# Side-chain changes in a minibinder against ribonuclease VapC

The minibinder covers a surface of ribonuclease VapC from Pseudomonadota where helices and connecting loops form a leucine- and phenylalanine-rich patch bordered by charged residues. It meets this surface with its N-terminal loop and its first and third helices.

Target sequence: MKYLLDTNAISHALKFPAGPVGRRLFEEDADALCTSIVVVAELRFGYMRRGSERLKRDVETLVGSLDILPWESPAEWKYAELRLALERAGTPIGQMDMLIAAHALALDAVVVTANEREFAQVPGLKVENWERD

Starting binder sequence: SRSVMAPIYILKILDLLKENGLIGGDNLTDETIKENADDLLAIVQKRKDATDDPQAKEDYEMILIMVRRIQAQ

This is the structural model for those sequences.
Amino acid sequence: MKYLLDTNAISHALKFPAGPVGRRLFEEDADALCTSIVVVAELRFGYMRRGSERLKRDVETLVGSLDILPWESPAEWKYAELRLALERAGTPIGQMDMLIAAHALALDAVVVTANEREFAQVPGLKVENWERD
Amino acid sequence: SRSVMAPIYILKILDLLKENGLIGGDNLTDETIKENADDLLAIVQKRKDATDDPQAKEDYEMILIMVRRIQAQ
């Protein structure tokens, strides 16, 4: 089983290393964990906007321990399909969330996120919230 | 046991060692942590006992666990 960590899951683990996400990441085999290049882009923007050298250090340290996976085929097919399904259902989600969901679908991975209600609207997507689990 | 969180806990250990004057160099290794483990465990336990913040207590407990694991290697 492969877990794809969303931006807020990584952020929570950094803010609360002994919190539920941090504890689960501590126990999980590194080979079962990955993240998207899209997530890394968001994390890098976040620390550049804040101007925090400590946050930069912590983000790069945790992300450097993860498999950072490229956004590539068949993610573009999954993206087009899920976007159309969400438009037809009238349940839009954020643009970055659609890219992350498409990435997870292409990998047959579970998205780990605090935004489980948003991601649960994506047909066929496996979602877990480790803040609650 | 390899963990993606282990480097984060190591960074927190490094910050505590520097704050308490236990190291002066830039190179920090598992051996440096082992050499200072008893002092570091005492410092972290004292901070854990002194705080009323439940989240801080859990953070300190995870640091104690990580130091003990490195010490036992």
């Amino acid at each position: 089983m492969k877990y794809l960590l969303d931006t807020n899951a990584i952020s929570h683990a950094l803010k609360f290393p002994a919190g539920p996400v941090g504890r689960r990441l501590f126990e999980e085999d590194a080979d079962a964990l990955c993240t998207s290049i899209v997530v890394v882009a968001e994390l890098r923007f976040g620390y550049m906007r804040r101007g925090s050298e400590r946050l930069k250090r912590d983000v790069e340290t945790l992300v450097g321990s993860l498999d950072i996976l490229p956004w590539e085929s068949p993610a573009e097919w999954k993206y087009a399909e899920l976007r159309l399904a969400l438009e037809r259902a009238g349940t839009p989600i954020g643009q970055m969330d659609m890219l992350i969901a498409a990435h997870a679908l292409a990998l047959d991975a579970v998205v780990v996120t605090a935004n489980e209600r948003e991601f649960a609207q994506v047909p066929g997507l496996k979602v877990e919230n480790w803040e609650r689990d | 046991s390899r963990s993606v969180m282990a480097p984060i806990y190591i960074l927190k250990i490094l910050d505590l060692l520097k704050e308490n004057g236990l190291i002066g160099g830039d190179n920090l290794t598992d051996e440096t942590i082992k050499e200072n483990a008893d002092d570091l465990l005492a410092i972290v336990q004292k901070r854990k006992d002194a705080t009323d913040d439940p989240q801080a207590k859990e953070d300190y407990e995870m640091i104690l666990i990580m130091v003990r694991r490195i010490q036992a290697q």

All structures and effects described here come from computation, not experiment. Each mutant is made from and compared with the parent, the best design up to that point. Changes are always in the binder, and target residues are labelled as such.

1. Val4→Trp and Leu11→Ser replace a loop valine nestled among target Leu25, Ala30, Leu33, Leu62, Ser65 and Leu66, and a first-helix leucine lying against target Arg57 and Thr61. The pair is predicted to hinder binding severely. No reliable complex emerges. Tryptophan may overfill the valine's pocket, while serine offers little nonpolar surface.

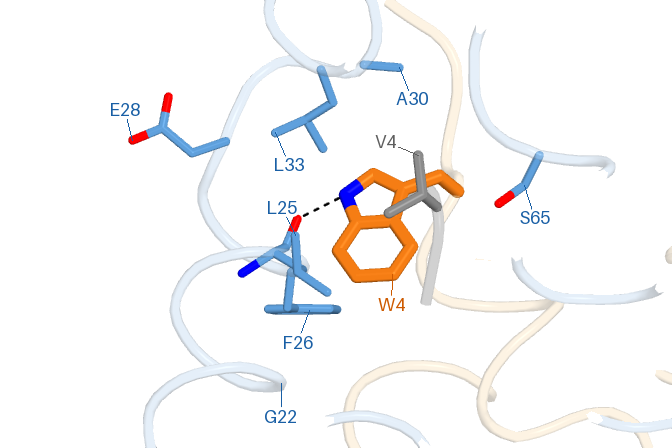
Val4→Trp beside target Leu25, Ala30 and Leu33, with the old side chain gray, the new one orange and target residues blue. Dashes in these pictures mark polar contacts in a single prediction; the discussion ignores those that don't recur across predictions.

2. Ser3→Met and Ile8→Tyr alter a loop serine hydrogen-bonded to the backbone of target Phe26 and a first-helix isoleucine seated among target Leu14, Asp58, Thr61 and Leu62. They are expected to make the binder less potent than the parent. Its placement becomes uncertain, perhaps because methionine lacks the hydroxyl and tyrosine fits the isoleucine's site poorly.

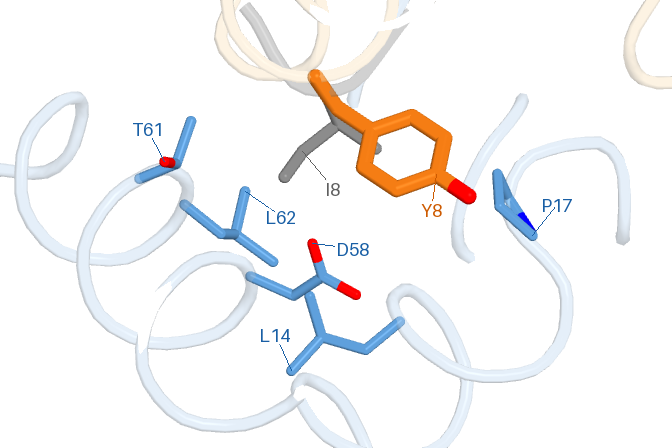
Ile8→Tyr with target Leu14, Asp58, Thr61 and Leu62.

3. Arg2→His and Val4→Leu both lie in the N-terminal loop, where arginine grazes target Ala30 and valine occupies the leucine-lined pocket. When they are applied, predicted contact with the target weakens sharply. The binder finds no convincing position. Leucine is still hydrophobic, so the pocket may be selective for shape, although the histidine could also contribute.

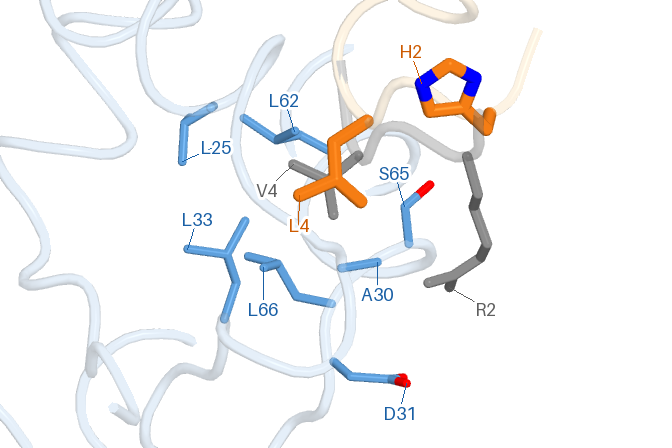
Val4→Leu and Arg2→His with target Leu25, Ala30, Leu33 and Leu66.

4. Gln55→Ser and Glu58→Val replace third-helix residues that respectively rest on target Phe16 and form a salt bridge with target Arg23. The modelled complex is about as tight as the parent's, and the parent is kept. Ser55 brushes target Ala18 and Val58 settles against it, while binder Met5, Met62 and Met66 lose contact with target Gly22, Ala18 and Phe26, respectively. Gains and losses may cancel.

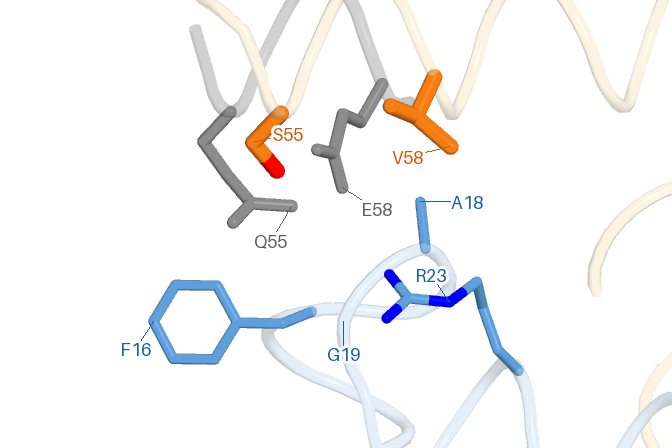
Gln55→Ser and Glu58→Val with target Phe16, Ala18 and Arg23.

5. Ile8→Arg and Asp15→Ser replace the isoleucine beside target Leu14 and Leu62 and a first-helix aspartate salt-bridged to target Arg57. Due to these changes, the computed interaction is badly undermined. No bound arrangement is dependable. Burying a charge among leucines is probably costly, and serine cannot supply the ion pair.

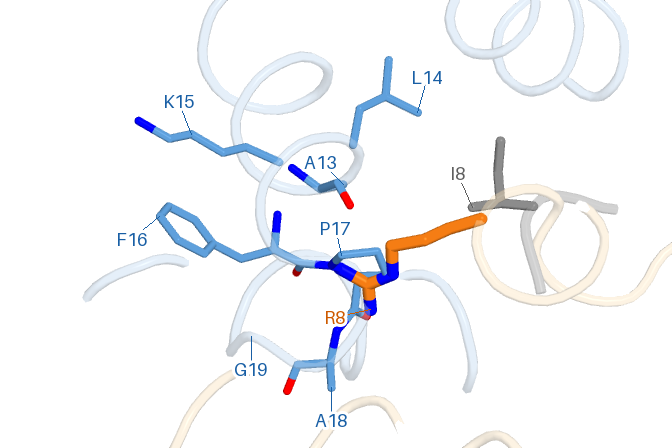
Ile8→Arg, overlaid on the parent's pose, with target Leu14, Phe16 and Pro17.

6. Pro7→Glu and Ile8→Ala change first-helix neighbors, the proline just reaching target Thr61 and Ser65 and the isoleucine meeting target Leu14 and Leu62. Under these changes, predicted affinity drops steeply. The binding geometry is unresolved. Alanine likely leaves a hydrophobic gap, and losing proline may loosen the start of the helix.

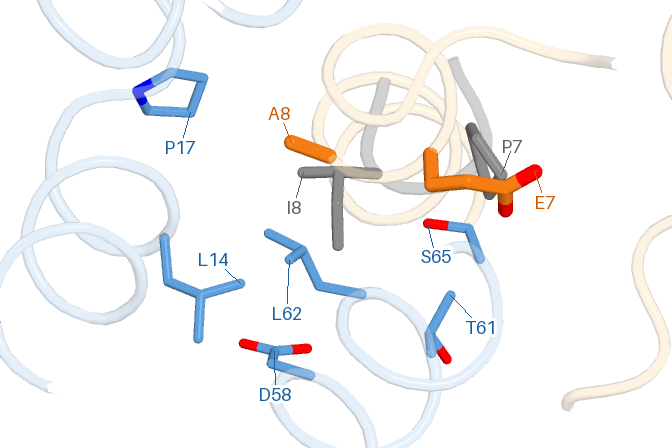
Ile8→Ala and Pro7→Glu with target Leu14, Thr61, Leu62 and Ser65.

7. Ser3→Met and Ile8→Thr replace the serine bonded to target Phe26 and the isoleucine against target Leu14 and Leu62. For this binder, the combination greatly hinders predicted binding, and no trustworthy complex forms. Mutant 2 shares Met3 and suffers less, which suggests that position 8 tolerates a large aromatic ring better than a small polar group, even one branched like isoleucine.

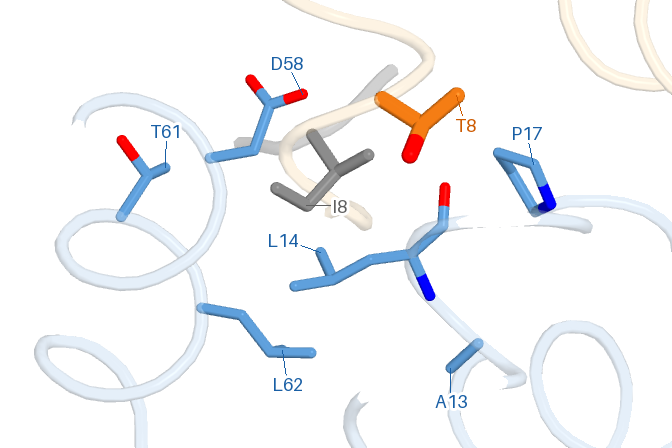
Ile8→Thr, overlaid on the parent's pose, with target Leu14, Thr61 and Leu62.

8. Met5→His and Tyr9→Ala affect the first helix. Methionine spans target Pro17, Gly22, Leu25, Phe26 and Leu62, while tyrosine touches target Pro17 and Phe26 and hydrogen-bonds to that proline's backbone. The changes are expected to render the binder far less potent. It cannot be placed reliably, plausibly because polar histidine and small alanine cover this nonpolar patch poorly.

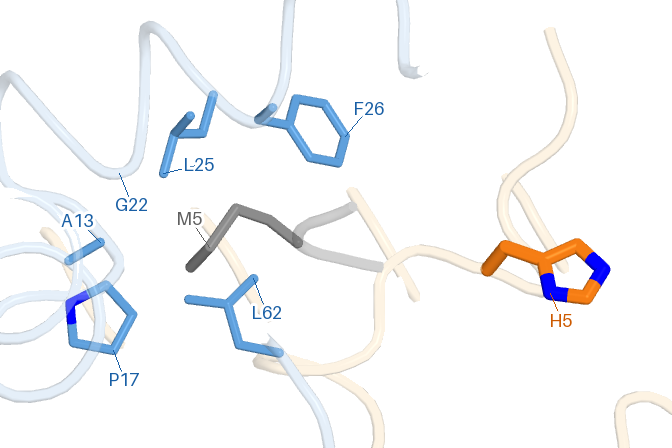
Met5→His, overlaid on the parent's pose, with target Pro17, Leu25 and Phe26.

9. Ile8→Glu and Tyr9→Trp exchange the isoleucine next to target Leu14 and Asp58 and the tyrosine on target Pro17 and Phe26. With both applied, modelled binding weakens greatly. The new contacts are uncertain. Glutamate would bring a negative charge close to target Asp58, and tryptophan may be too bulky for the tyrosine's place.

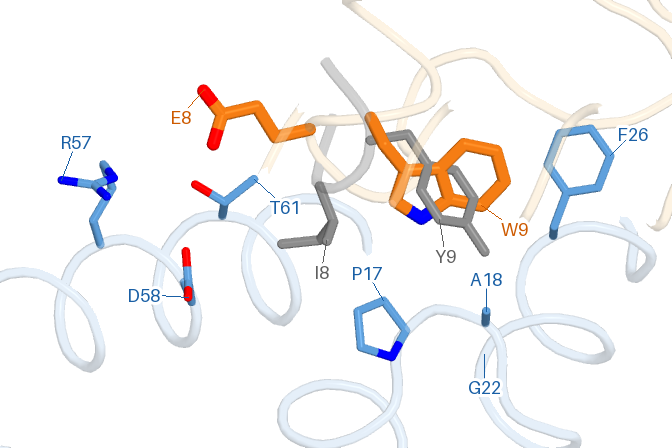
Ile8→Glu and Tyr9→Trp with target Pro17, Phe26, Asp58 and Thr61.

10. Ala42→Glu and Glu58→Ala change a second-helix residue with no lasting target contact and the salt-bridge partner of target Arg23. The complex is predicted to be tighter, and this mutant becomes the parent. Glu42 stays off the interface, Ala58 skims target Ala18, and binder Met5 and Met62 lose target Gly22 and Ala18, respectively. These contacts do not explain the gain, but as in mutant 4, the salt bridge appears dispensable.

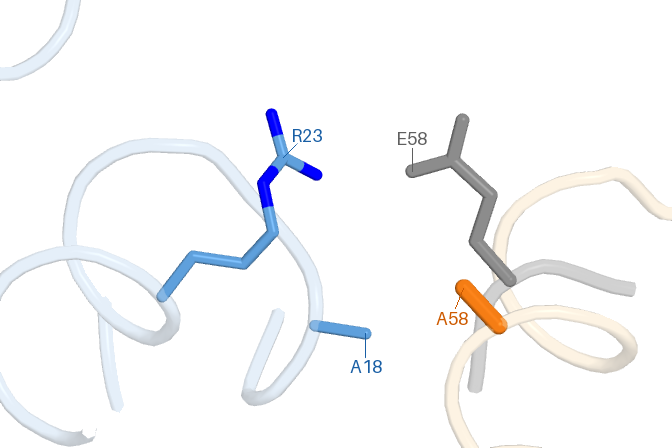
Glu58→Ala with target Ala18 and Arg23.

11. Ala6→Pro and Met66→Arg flank target Phe26, which the first-helix alanine grazes and the third-helix methionine leans against. Owing to the pair, the predicted interaction is severely undermined. No clear binding mode remains. Proline may distort the first helix, and arginine's charge may suit this nonpolar cluster poorly.

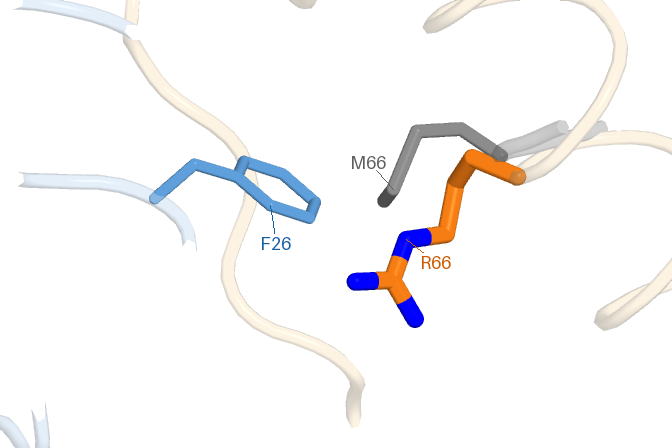
Met66→Arg, overlaid on the parent's pose, with target Phe26.

12. Asp59→Leu and Ile65→Tyr lie in the third helix. Aspartate touches target Pro17 and hydrogen-bonds to the backbone of target Ala18, whereas isoleucine has no consistent target partner. Computed affinity rises greatly, and both changes pass into the new parent. Leu59 still meets target Pro17 without the hydrogen bond, and Tyr65 reaches target Phe26. Binder Arg2 gains packing and a backbone hydrogen bond with target Ala30, binder Met5 regains target Gly22, and binder Lys12 leaves target Pro17. Better nonpolar coverage of the two target rings is a plausible cause, though neither change is tested alone.

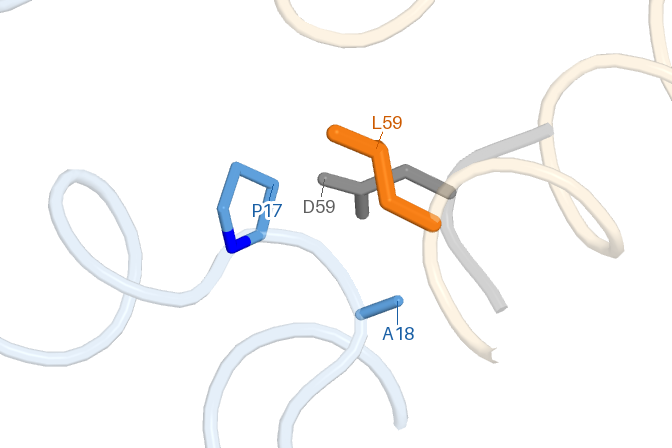
Asp59→Leu with target Pro17 and Ala18.

13. Tyr9→Phe and Gln55→Glu remove the hydroxyl bonded to the backbone of target Pro17 and add charge to the residue resting on target Phe16. The pair is predicted to be binding-neutral and is not retained. Phe9 still contacts target Pro17 and Phe26, Glu55 stays on target Phe16, and binder Lys12 is no longer near target Arg57. The ring at position 9 seems to matter more than its hydroxyl.

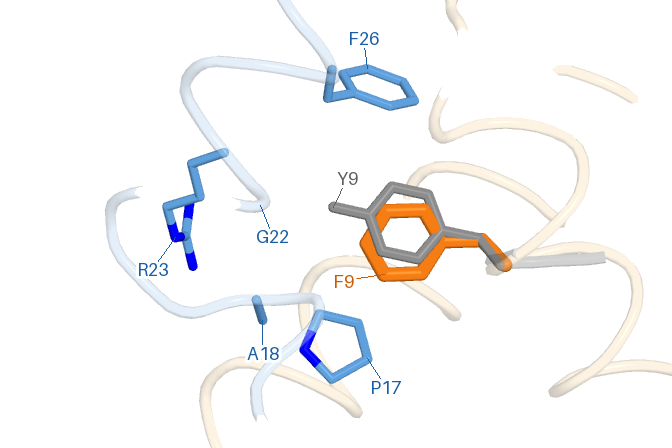
Tyr9→Phe with target Pro17 and Phe26.

14. Ser3→Asn and Lys12→Arg replace the serine bonded to target Phe26 and a first-helix lysine that pairs with target Asp58 near target Arg57. The binder is expected to be about equally potent, so the parent stands. Asn3 preserves the serine's contacts. Arg12 keeps the salt bridge and hydrogen-bonds to the backbone of target Leu14, but repulsion from nearby target Arg54 and Arg57 may offset this.

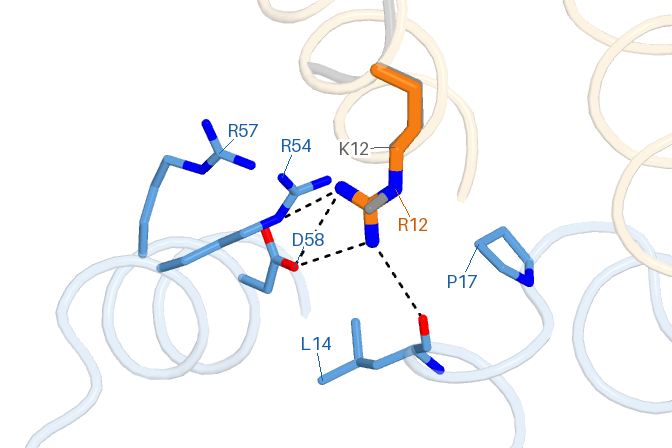
Lys12→Arg with target Leu14, Arg54, Arg57 and Asp58.

15. Met62→Pro and Met66→Gly replace third-helix methionines that both lie against target Phe26. When they are applied, predicted contact with the target weakens greatly. Pro62 meets target Pro17 instead, and Gly66 has no stable partner. Binder Arg2 loses its packing with target Ala30 and its hydrogen bond to target Ser65, and binder Gln55 leaves target Phe16. Besides uncovering target Phe26, proline and glycine probably destabilize the helix.

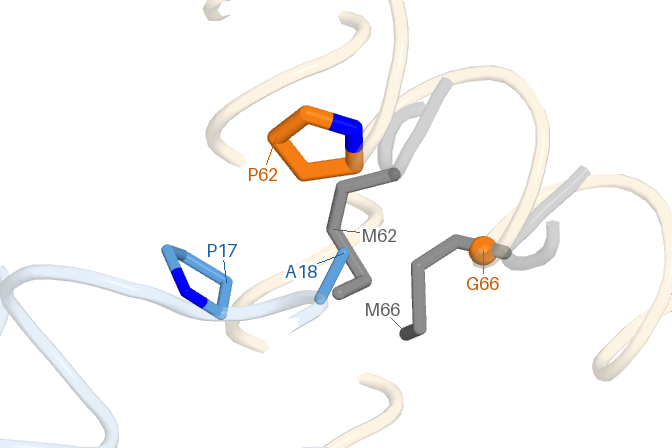
Met62→Pro and Met66→Gly with target Pro17 and Ala18, the parent overlaid on the mutant's pose.

16. Leu28→Ile and Thr32→Ile alter a loop residue and a second-helix residue, neither in sustained contact with the target. The modelled complex is tighter than the parent's, and this mutant takes over as parent. Neither isoleucine engages the target, so the contacts offer no explanation; an effect on the binder's own fold is possible.

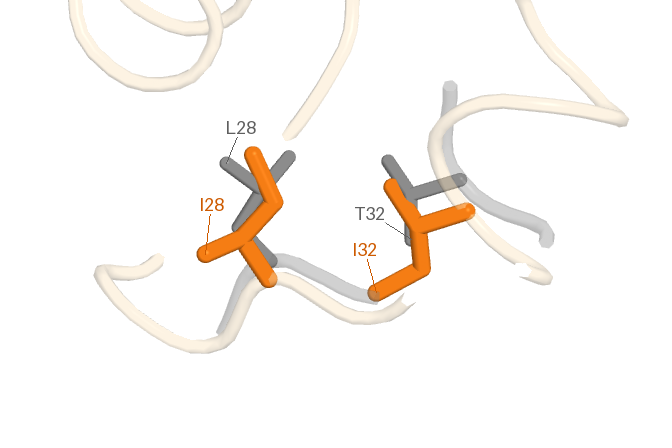
Leu28→Ile and Thr32→Ile, with no target residue close enough to be drawn.

17. Val4→Ile and Ile8→Glu change the valine in the pocket around target Leu25 and Leu33 and the isoleucine beside target Leu14 and Asp58. Due to the pair, the computed interaction is heavily undermined, and the binder shifts. Ile4 loses target Leu62 but forms a backbone hydrogen bond with target Phe26. Glu8 moves to target Pro17, binder Pro7 takes its place against target Leu14 and Asp58, and binder Arg2 and Ser3 lose hydrogen bonds. The shift suggests that the site rejects glutamate, although the larger Ile4 may share responsibility.

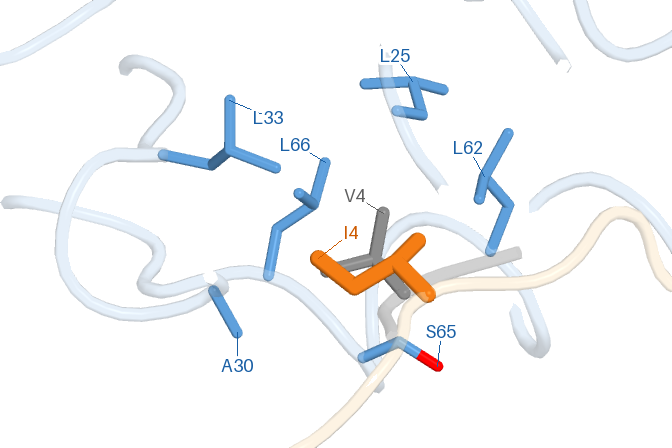
Val4→Ile with target Leu25, Leu33, Leu62 and Leu66.

18. Val4→Tyr and Asp15→Trp replace the same pocket valine and the aspartate now salt-bridged to target Arg54 and Arg57. Under these changes, predicted affinity falls sharply. The binder's position is ill defined. Tyrosine is probably too large for the pocket, and tryptophan cannot balance the arginines' charge.

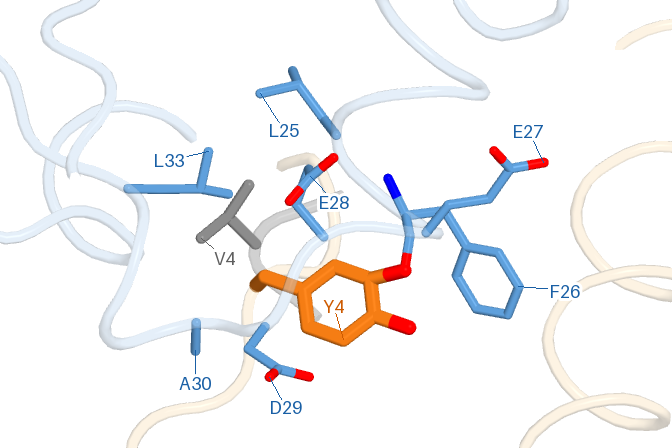
Val4→Tyr with target Leu25, Phe26, Ala30 and Leu33.

19. Lys12→Tyr and Tyr65→Lys exchange the lysine paired with target Asp58 and the tyrosine lying on target Phe26. For this binder, the swap is predicted to hinder binding. Tyr12 contacts target Pro17, and Lys65 only brushes target Phe26. Loss of the salt bridge, the aromatic packing or both may account for the decline.

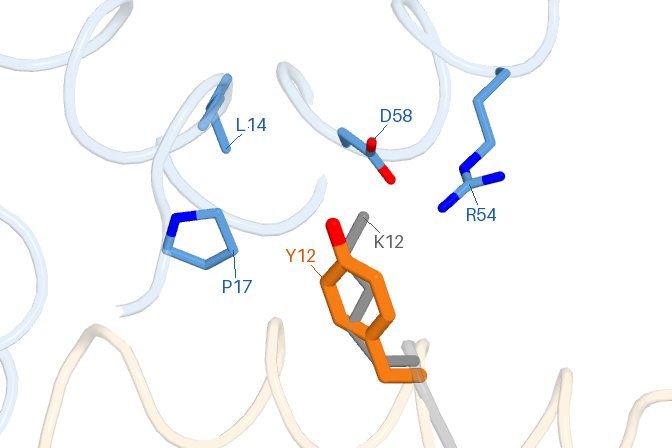
Lys12→Tyr with target Leu14, Pro17, Arg54 and Asp58.

The best design overall is mutant 16, which carries Leu28→Ile, Thr32→Ile, Ala42→Glu, Glu58→Ala, Asp59→Leu and Ile65→Tyr. Its interface is modelled with confidence, and it is predicted to bind far better than the starting design.

Final binder sequence: SRSVMAPIYILKILDLLKENGLIGGDNITDEIIKENADDLLEIVQKRKDATDDPQAKALYEMILYMVRRIQAQ

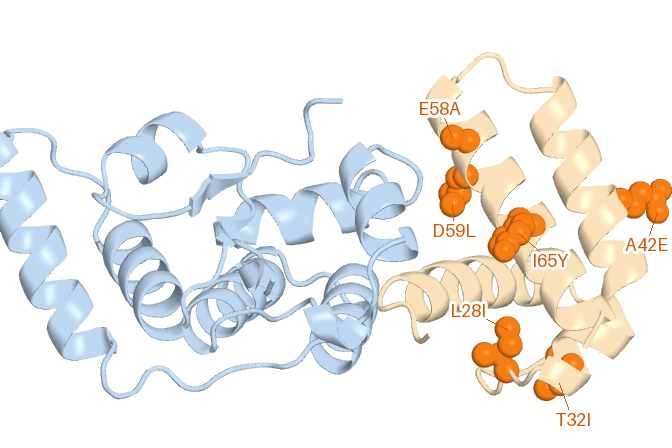
The final complex, with the target pale blue, the binder pale orange and side chains that differ from the start as orange spheres.

Against this target, the predictions favor a closely fitted hydrophobic core: binder Val4 in the leucine-lined pocket, Ile8 against target Leu14 and Leu62, and binder Met5 and a tyrosine or phenylalanine at position 9 across target Pro17 and Phe26. They also favor extending that cover from the third helix, with nonpolar or aromatic side chains such as Leu59, Met62, Tyr65 and Met66. At the rim, they are consistent with a small hydrogen-bonding residue at position 3, a positive charge at 12 facing target Asp58, and a negative charge at 15 facing target Arg54 and Arg57. A salt bridge to target Arg23 appears unnecessary.

Because the changes come in pairs, preferences at single positions remain inferences. With that caution, the predictions argue against enlarging Val4, placing small, charged or aromatic residues at position 8, adding charge around target Phe26, and putting proline or glycine into the contact face of the third helix.